The target was an archaeal Myb-like domain-containing protein with the sequence: MKWLPEEVEVLKKLYGKKPAREIAKILRRSMYSIEKKARSLGLHRQDYWTKEEIEILEQHYTYASKEELLELLPKRTWNAIQNKAKQLGLKRRTRFKNEQDFKEYLESLRKVVEF

The starting minibinder had the sequence: MHIEVDGLEVKVEMRDGILRVQIRVPGSMNKIQMLEVMVKAADKVREQRPGLRVISAEIDQDRDTITMWFAQ

Here is the predicted structure of the unmutated complex.
């Protein structure tokens, strides 16, 4: 089914901000048609996150290495991971008042993460 | 002053009596490993300048950087 220019502009604006099923309702098109057209326009799935992907971020983002996160989320760029984590309020920047502070933090993380 | 920590890139500068140590880490390093590097770095600074104490430190895992500030 041919895509009108107006429909293409709506898709470009909403892809990555809304789930494909919501865009499909707005445009009265199937989810398959939405994903197929987004692919042909070079729009990336990194703008729409599944529940499983979000759970991976919530469980791992704060403690895991960059390489581990990229392995867990192989379809995502690092920039996409960082942007989504920011939306979720997850942080990878930590400040310490003194040496005792980061030593105590290290010990607390060893109890939670390593086991 | 020169500080060696696990073969990592380390920048050291003294400004207004504060020693700033910045360490670049590989993206494979998780937060526990970065904290372990920080402990080693503090030990290395203490070996060369025993009177210096950590007055602030920061892990930035988005930039793969550790920064530590020392003063007397």
């Amino acid at each position: 089914m041919k895509w009108l220019p107006e429909e293409v502009e709506v898709l470009k604006k909403l892809y990555g901000k809304k789930p494909a099923r919501e865009i499909a309702k707005i445009l009265r098109r199937s989810m398959y048609s939405i994903e197929k057209k987004a692919r042909s326009l070079g729009l990336h799935r990194q703008d729409y996150w599944t529940k499983e992907e979000i759970e991976i971020l919530e469980q791992h983002y704060t403690y895991a290495s960059k390489e581990e996160l990229l392995e867990l989320l192989p379809k995502r760029t690092w920039n996409a991971i960082q942007n989504k984590a920011k939306q979720l309020g997850l942080k990878r920047r930590t400040r310490f008042k003194n040496e005792q502070d980061f030593k105590e933090y290290l010990e607390s993380l060893r109890k939670v993460v390593e086991f | 002053m020169h500080i060696e920590v696990d073969g990592l890139e380390v920048k050291v500068e003294m400004r207004d009596g504060i020693l700033r140590v910045q360490i670049r880490v590989p993206g494979s390093m998780n937060k526990i490993q970065m904290l372990e590097v920080m402990v080693k770095a503090a030990d290395k600074v203490r070996e060369q300048r025993p009177g210096l104490r950590v007055i602030s430190a920061e892990i930035d895992q988005d930039r793969d950087t550790i920064t530590m500030w020392f003063a007397q």

All structures and effects on binding were computed predictions rather than measurements.

The first round made the binder loop substitutions G27S and N30T. G27 had formed backbone hydrogen bonds with target K66 and E67, while N30 had rested against target A64 and S65. The prediction flagged the pair as possibly neutral for affinity, and neither was kept. S27 still hydrogen-bonded to both partners, perhaps enough to hold the loop although T30 only grazed the target.

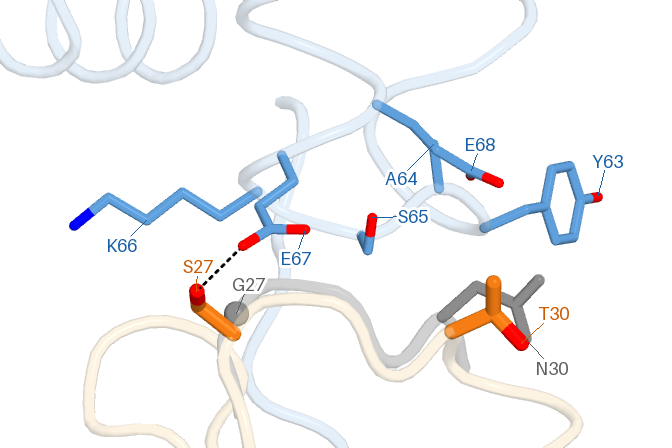
G27S and N30T beside target Y63 to E68, with old side chains in gray, new ones in orange and target residues in blue. In every panel, a dashed line is a polar contact in that particular model; the text goes by what most predictions agree on, which may be fewer bonds.

The second round combined L35M in the binder's first helix with D60A in its third strand. L35 had nestled against target F96, Y105 and L106, and D60 against target R93. Carrying both, the binder was predicted to bind worse than the current lead. It adopted a different pose, with M35 against target L106, L109 and R110 and A60 lacking a steady partner. Losing either the leucine's fit against aromatic rings or the acid beside an arginine could have been responsible.

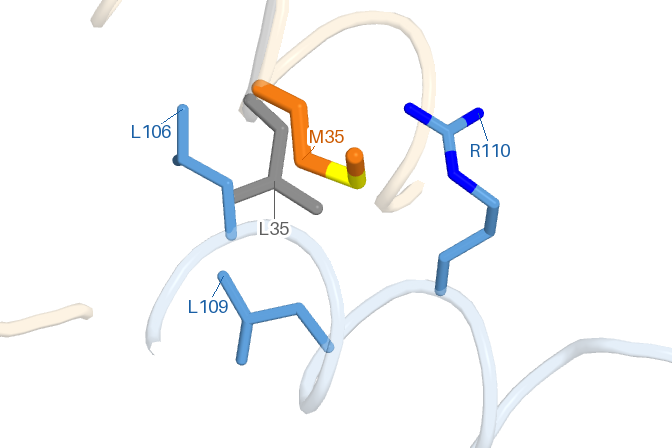
L35M near target L106, L109 and R110, with the old binder laid onto the new pose.

The third round tested M68Y in the binder's fourth strand, where methionine had touched target F102. Introducing it left predicted affinity about the same, and it was set aside. Tyrosine also met F102, suggesting that either side chain could cover this ring, although binder V54 lost its own contact with it.

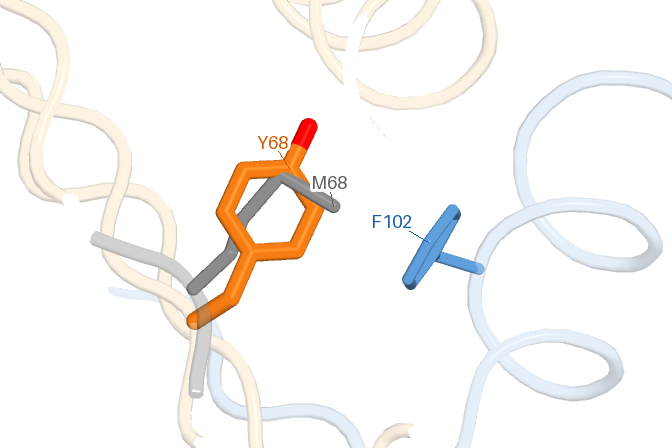
M68Y beside target F102.

The fourth round reversed a charge on the third strand with E58R. The glutamate had formed salt bridges with target R93 and R95. The substitution boosted predicted affinity and entered the current lead. R58 lay against the like-charged R95, so its own contacts did not explain the gain. A rearrangement may have contributed, as binder K31 exchanged hydrogen bonds with target T62 and T94 for one to the R93 backbone.

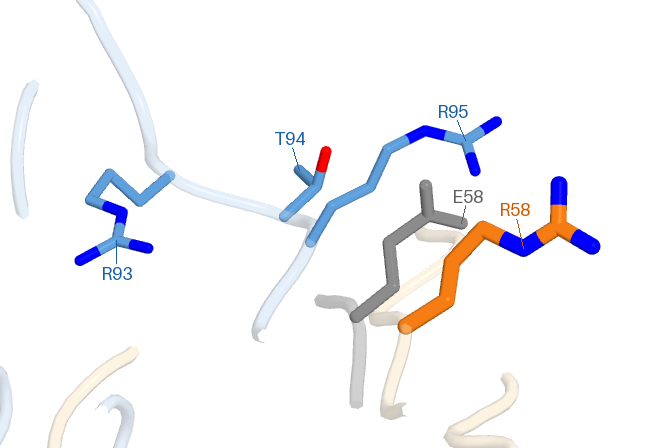
E58R beside target R93, T94 and R95.

The fifth round shortened two side chains on that strand with V54A and S56G. V54 had sat against target N98, E99 and F102, whereas S56 had only brushed target F96 and K97. Introducing the pair was expected to lower binding sharply. The variant could not be placed reliably on the target. Lost valine packing or a strand loosened by glycine could each have contributed.

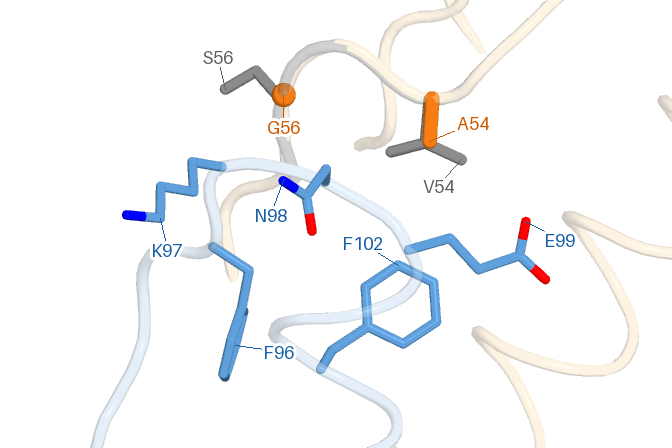
V54A and S56G near target F96 to E99 and F102, with the variant laid onto the earlier pose.

The sixth round tried R58K, replacing the binder arginine that lay along target R95. The variant's modelled interaction roughly kept the strength of the current lead, and arginine stayed. Lysine made the same contact, suggesting that either long, basic side chain suited the position.

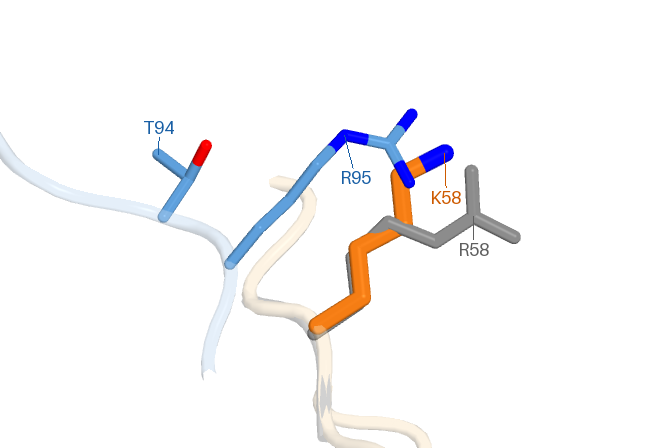
R58K beside target T94 and R95.

The seventh round made A57F and I59D in the third strand. Binder A57 and I59 had paired through backbone hydrogen bonds with target F96 and T94, respectively; both had leaned on F96, and A57 also on target F102. The prediction flagged a possible large loss of affinity. The pose changed and both backbone pairings disappeared, leaving F57 against target L109 and D59 in a salt bridge with target R95. Added bulk, a charge in a hydrophobic patch, or both probably disrupted the strand's fit.

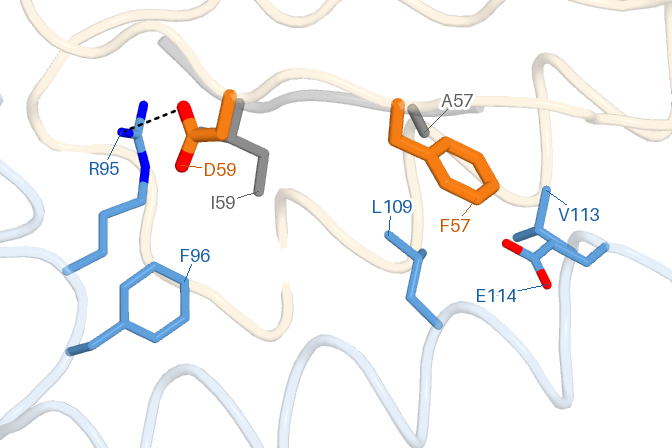
A57F and I59D near target R95, F96 and L109, with the old binder laid onto the new pose.

The eighth round paired K31L in the first helix with S56N, whose serine had skimmed target F96 and K97. K31 had contacted target Y63, Y105, L109 and the like-charged R92, and hydrogen-bonded to the Y63 and R93 backbones. Carrying both substitutions, the binder was predicted to bind better and became the current lead. L31 kept the contacts with Y63, Y105 and L109, while N56 remained peripheral. Removing a positive charge near R92 plausibly helped, though neither substitution was tested alone.

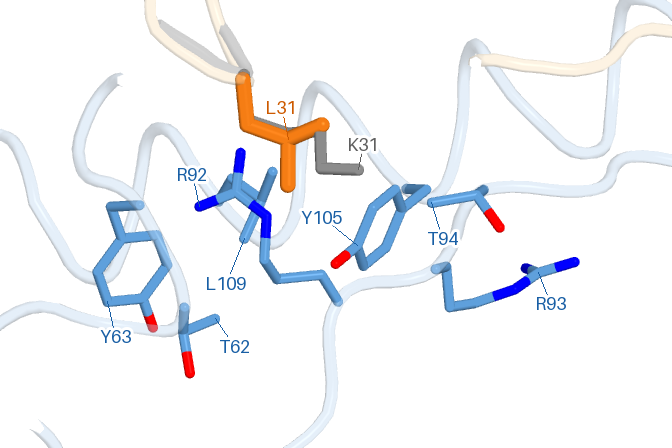
K31L among target Y63, R92, R93, Y105 and L109.

The ninth round combined A42L in the helix with I59L in the strand. A42 had touched target E99, and I59 had both touched and hydrogen-bonded to target T94. Introducing the two leucines lowered predicted affinity. Both kept those contacts and L59 also reached target F96, but binder A57 and R58 lost their packing against target F102 and R95, respectively. The altered shapes may have unsettled the strand.

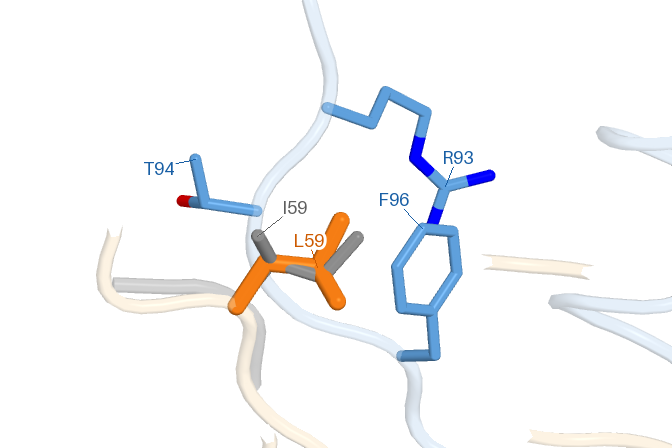
I59L beside target R93, T94 and F96.

The tenth round tested V54A alone, trimming the binder valine that met target N98, E99 and F102. The substitution severely compromised predicted affinity. Again no reliable pose emerged, so this change could suffice to explain the fifth round. The valine's branched side chain probably anchored this end of the strand.

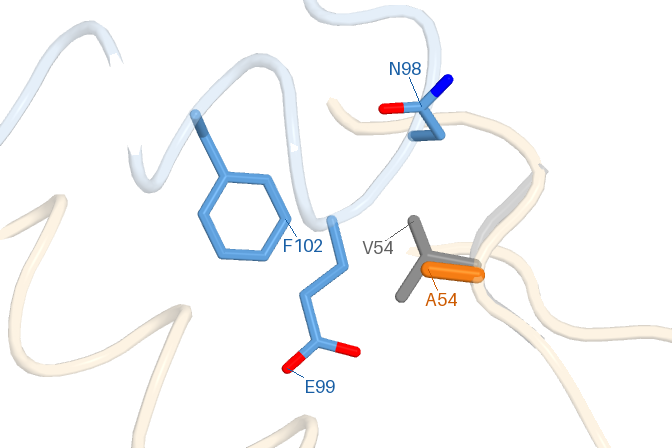
V54A near target N98, E99 and F102, with the variant laid onto the earlier pose.

The eleventh round made S28A at a binder loop position that only grazed target S65 and E67. Introducing it was expected to leave binding intact, and it was not carried forward. Alanine made equally faint contact, suggesting that the serine hydroxyl contributed little by this stage.

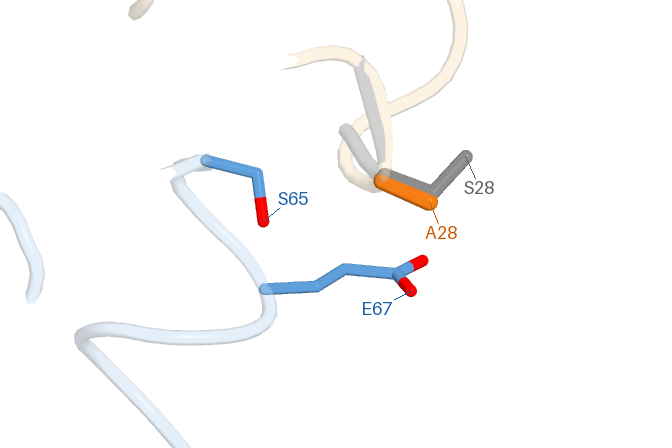
S28A beside target S65 and E67.

The twelfth round changed the first helix with M34F and R46K. M34 had scarcely reached target R92, while R46 had formed a salt bridge with target E99. The variant's modelled interaction lost strength against the current lead. F34 remained marginal, and K46 kept the bridge while lying near target K103. Repulsion was possible, but R46 had approached K103 without evident cost in the third round, so the contacts left the loss unexplained.

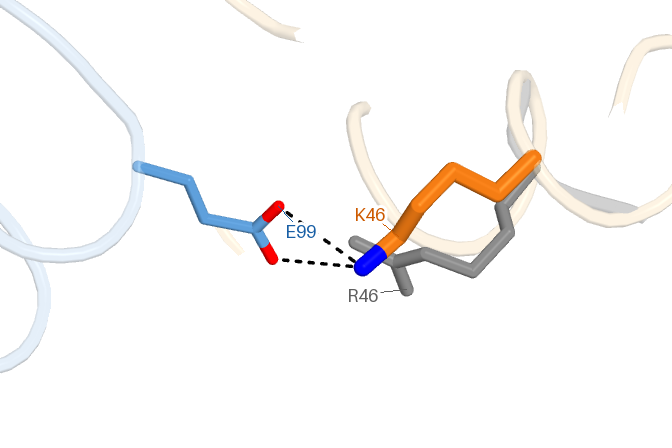
R46K beside target E99.

The thirteenth round tried S28T in the loop and I55Y in the third strand. S28 had lightly touched target S65 and E67, and I55 target K97. The prediction flagged the pair as possibly making no difference to affinity, and neither was kept. T28 settled against E67 and Y55 still only brushed K97, consistent with tolerant positions at the rim of the interface.

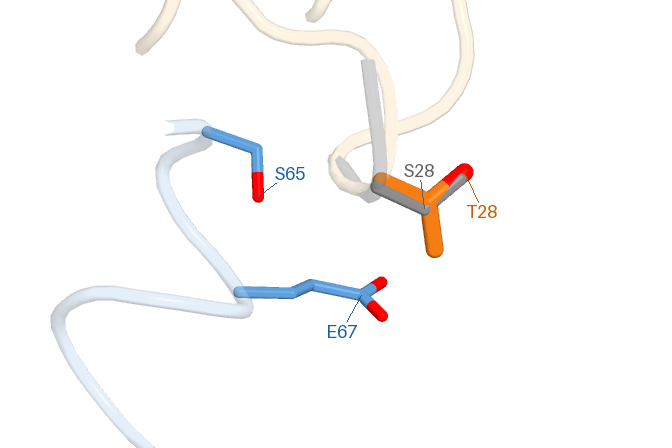
S28T beside target S65 and E67.

The fourteenth round introduced G27K where the binder backbone had hydrogen-bonded to target K66 and E67. Carrying this lysine, the binder was predicted to bind far worse than the current lead and had no dependable pose. Since serine had been tolerated alongside N30T, glycine itself seemed dispensable; lysine's length or its charge near K66 was the likelier problem.

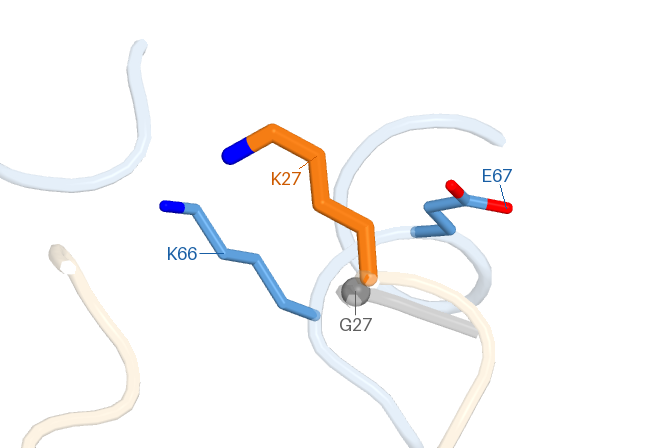
G27K near target K66 and E67, with the variant laid onto the earlier pose.

The fifteenth round combined L31Q with Q61E. Binder L31 had lain against target Y63, Y105 and L109, while Q61, in a loop, had touched target W78 and hydrogen-bonded to target K66 and R92. Introducing the pair raised predicted affinity, and both entered the current lead. Q31 retained its backbone bond to Y63 and now rested against Y63 and R92. E61 kept its partners and formed a salt bridge with R92. That charge pairing was a plausible cause, but could not be separated from the effect of Q31.

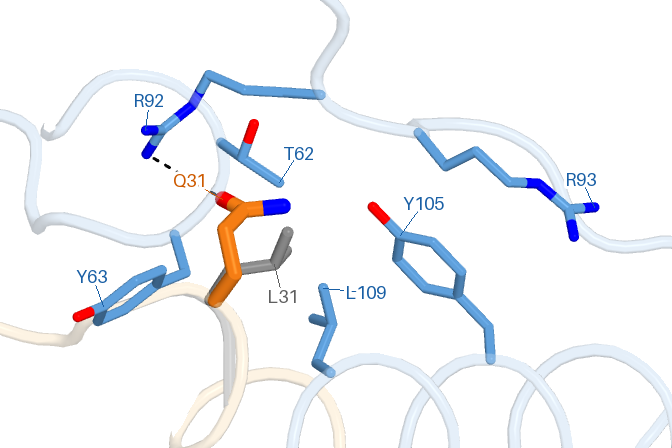
L31Q among target Y63, R92, Y105 and L109.

The sixteenth round paired S28T with I59P. Binder S28 had skimmed target S65 and E67, and I59 had hydrogen-bonded to the target T94 backbone while touching target F96. The substitutions severely compromised predicted affinity and were dropped. T28 again met E67, and P59 lay against target T94 and R95 without the backbone bond. Proline lacks the amide hydrogen used in strand pairing and was the likelier cause, given that S28T had been tolerated alongside I55Y.

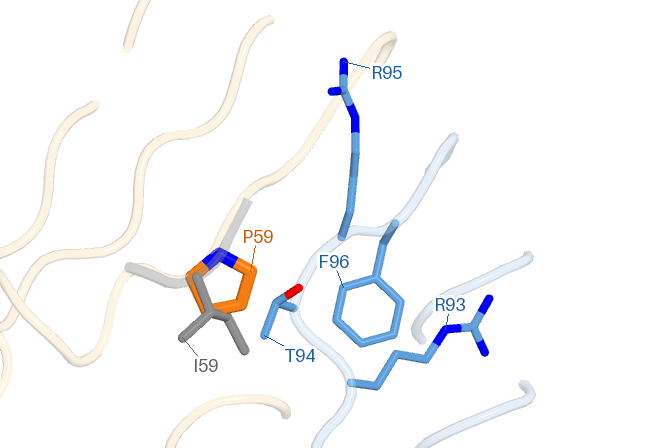
I59P beside target R93 to F96.

The best design overall came from the fifteenth round. It carried K31Q, S56N, E58R and Q61E and was predicted to bind far better than the start, with a confidently modelled interface. Its sequence was: MHIEVDGLEVKVEMRDGILRVQIRVPGSMNQIQMLEVMVKAADKVREQRPGLRVINARIDEDRDTITMWFAQ

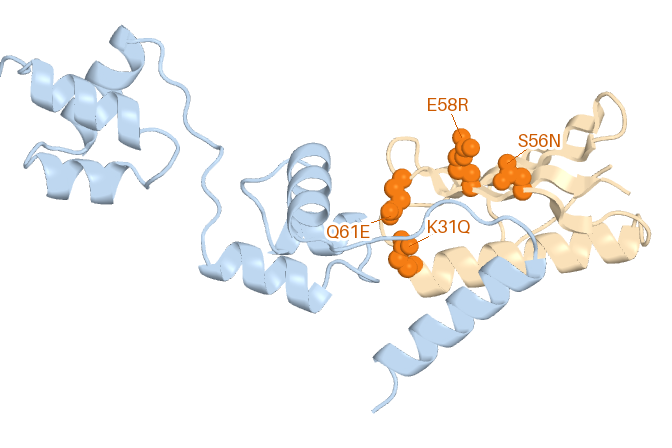
The final complex, with the target in pale blue, the binder in pale orange and side chains that differ from the start as orange spheres.

The predictions favored a binder that covered target F96, F102, Y105 and L106 with a hydrophobic helix face, here I32, L35, M38 and V39, flanked by salt bridges from binder E36 and R46 to target R110 and E99. On the binder's third strand they favored valine at 54, with a small residue at 57 and isoleucine at 59 preserving backbone pairing to target F96 and T94. Binder position 58 did better with a long basic side chain than with glutamate, and the best combination near target R92 was an uncharged residue at 31 with glutamate at 61. The predictions argued against lysine at binder position 27 and alanine at 54 and, from paired substitutions only, against bulk at 57 and aspartate or proline at 59.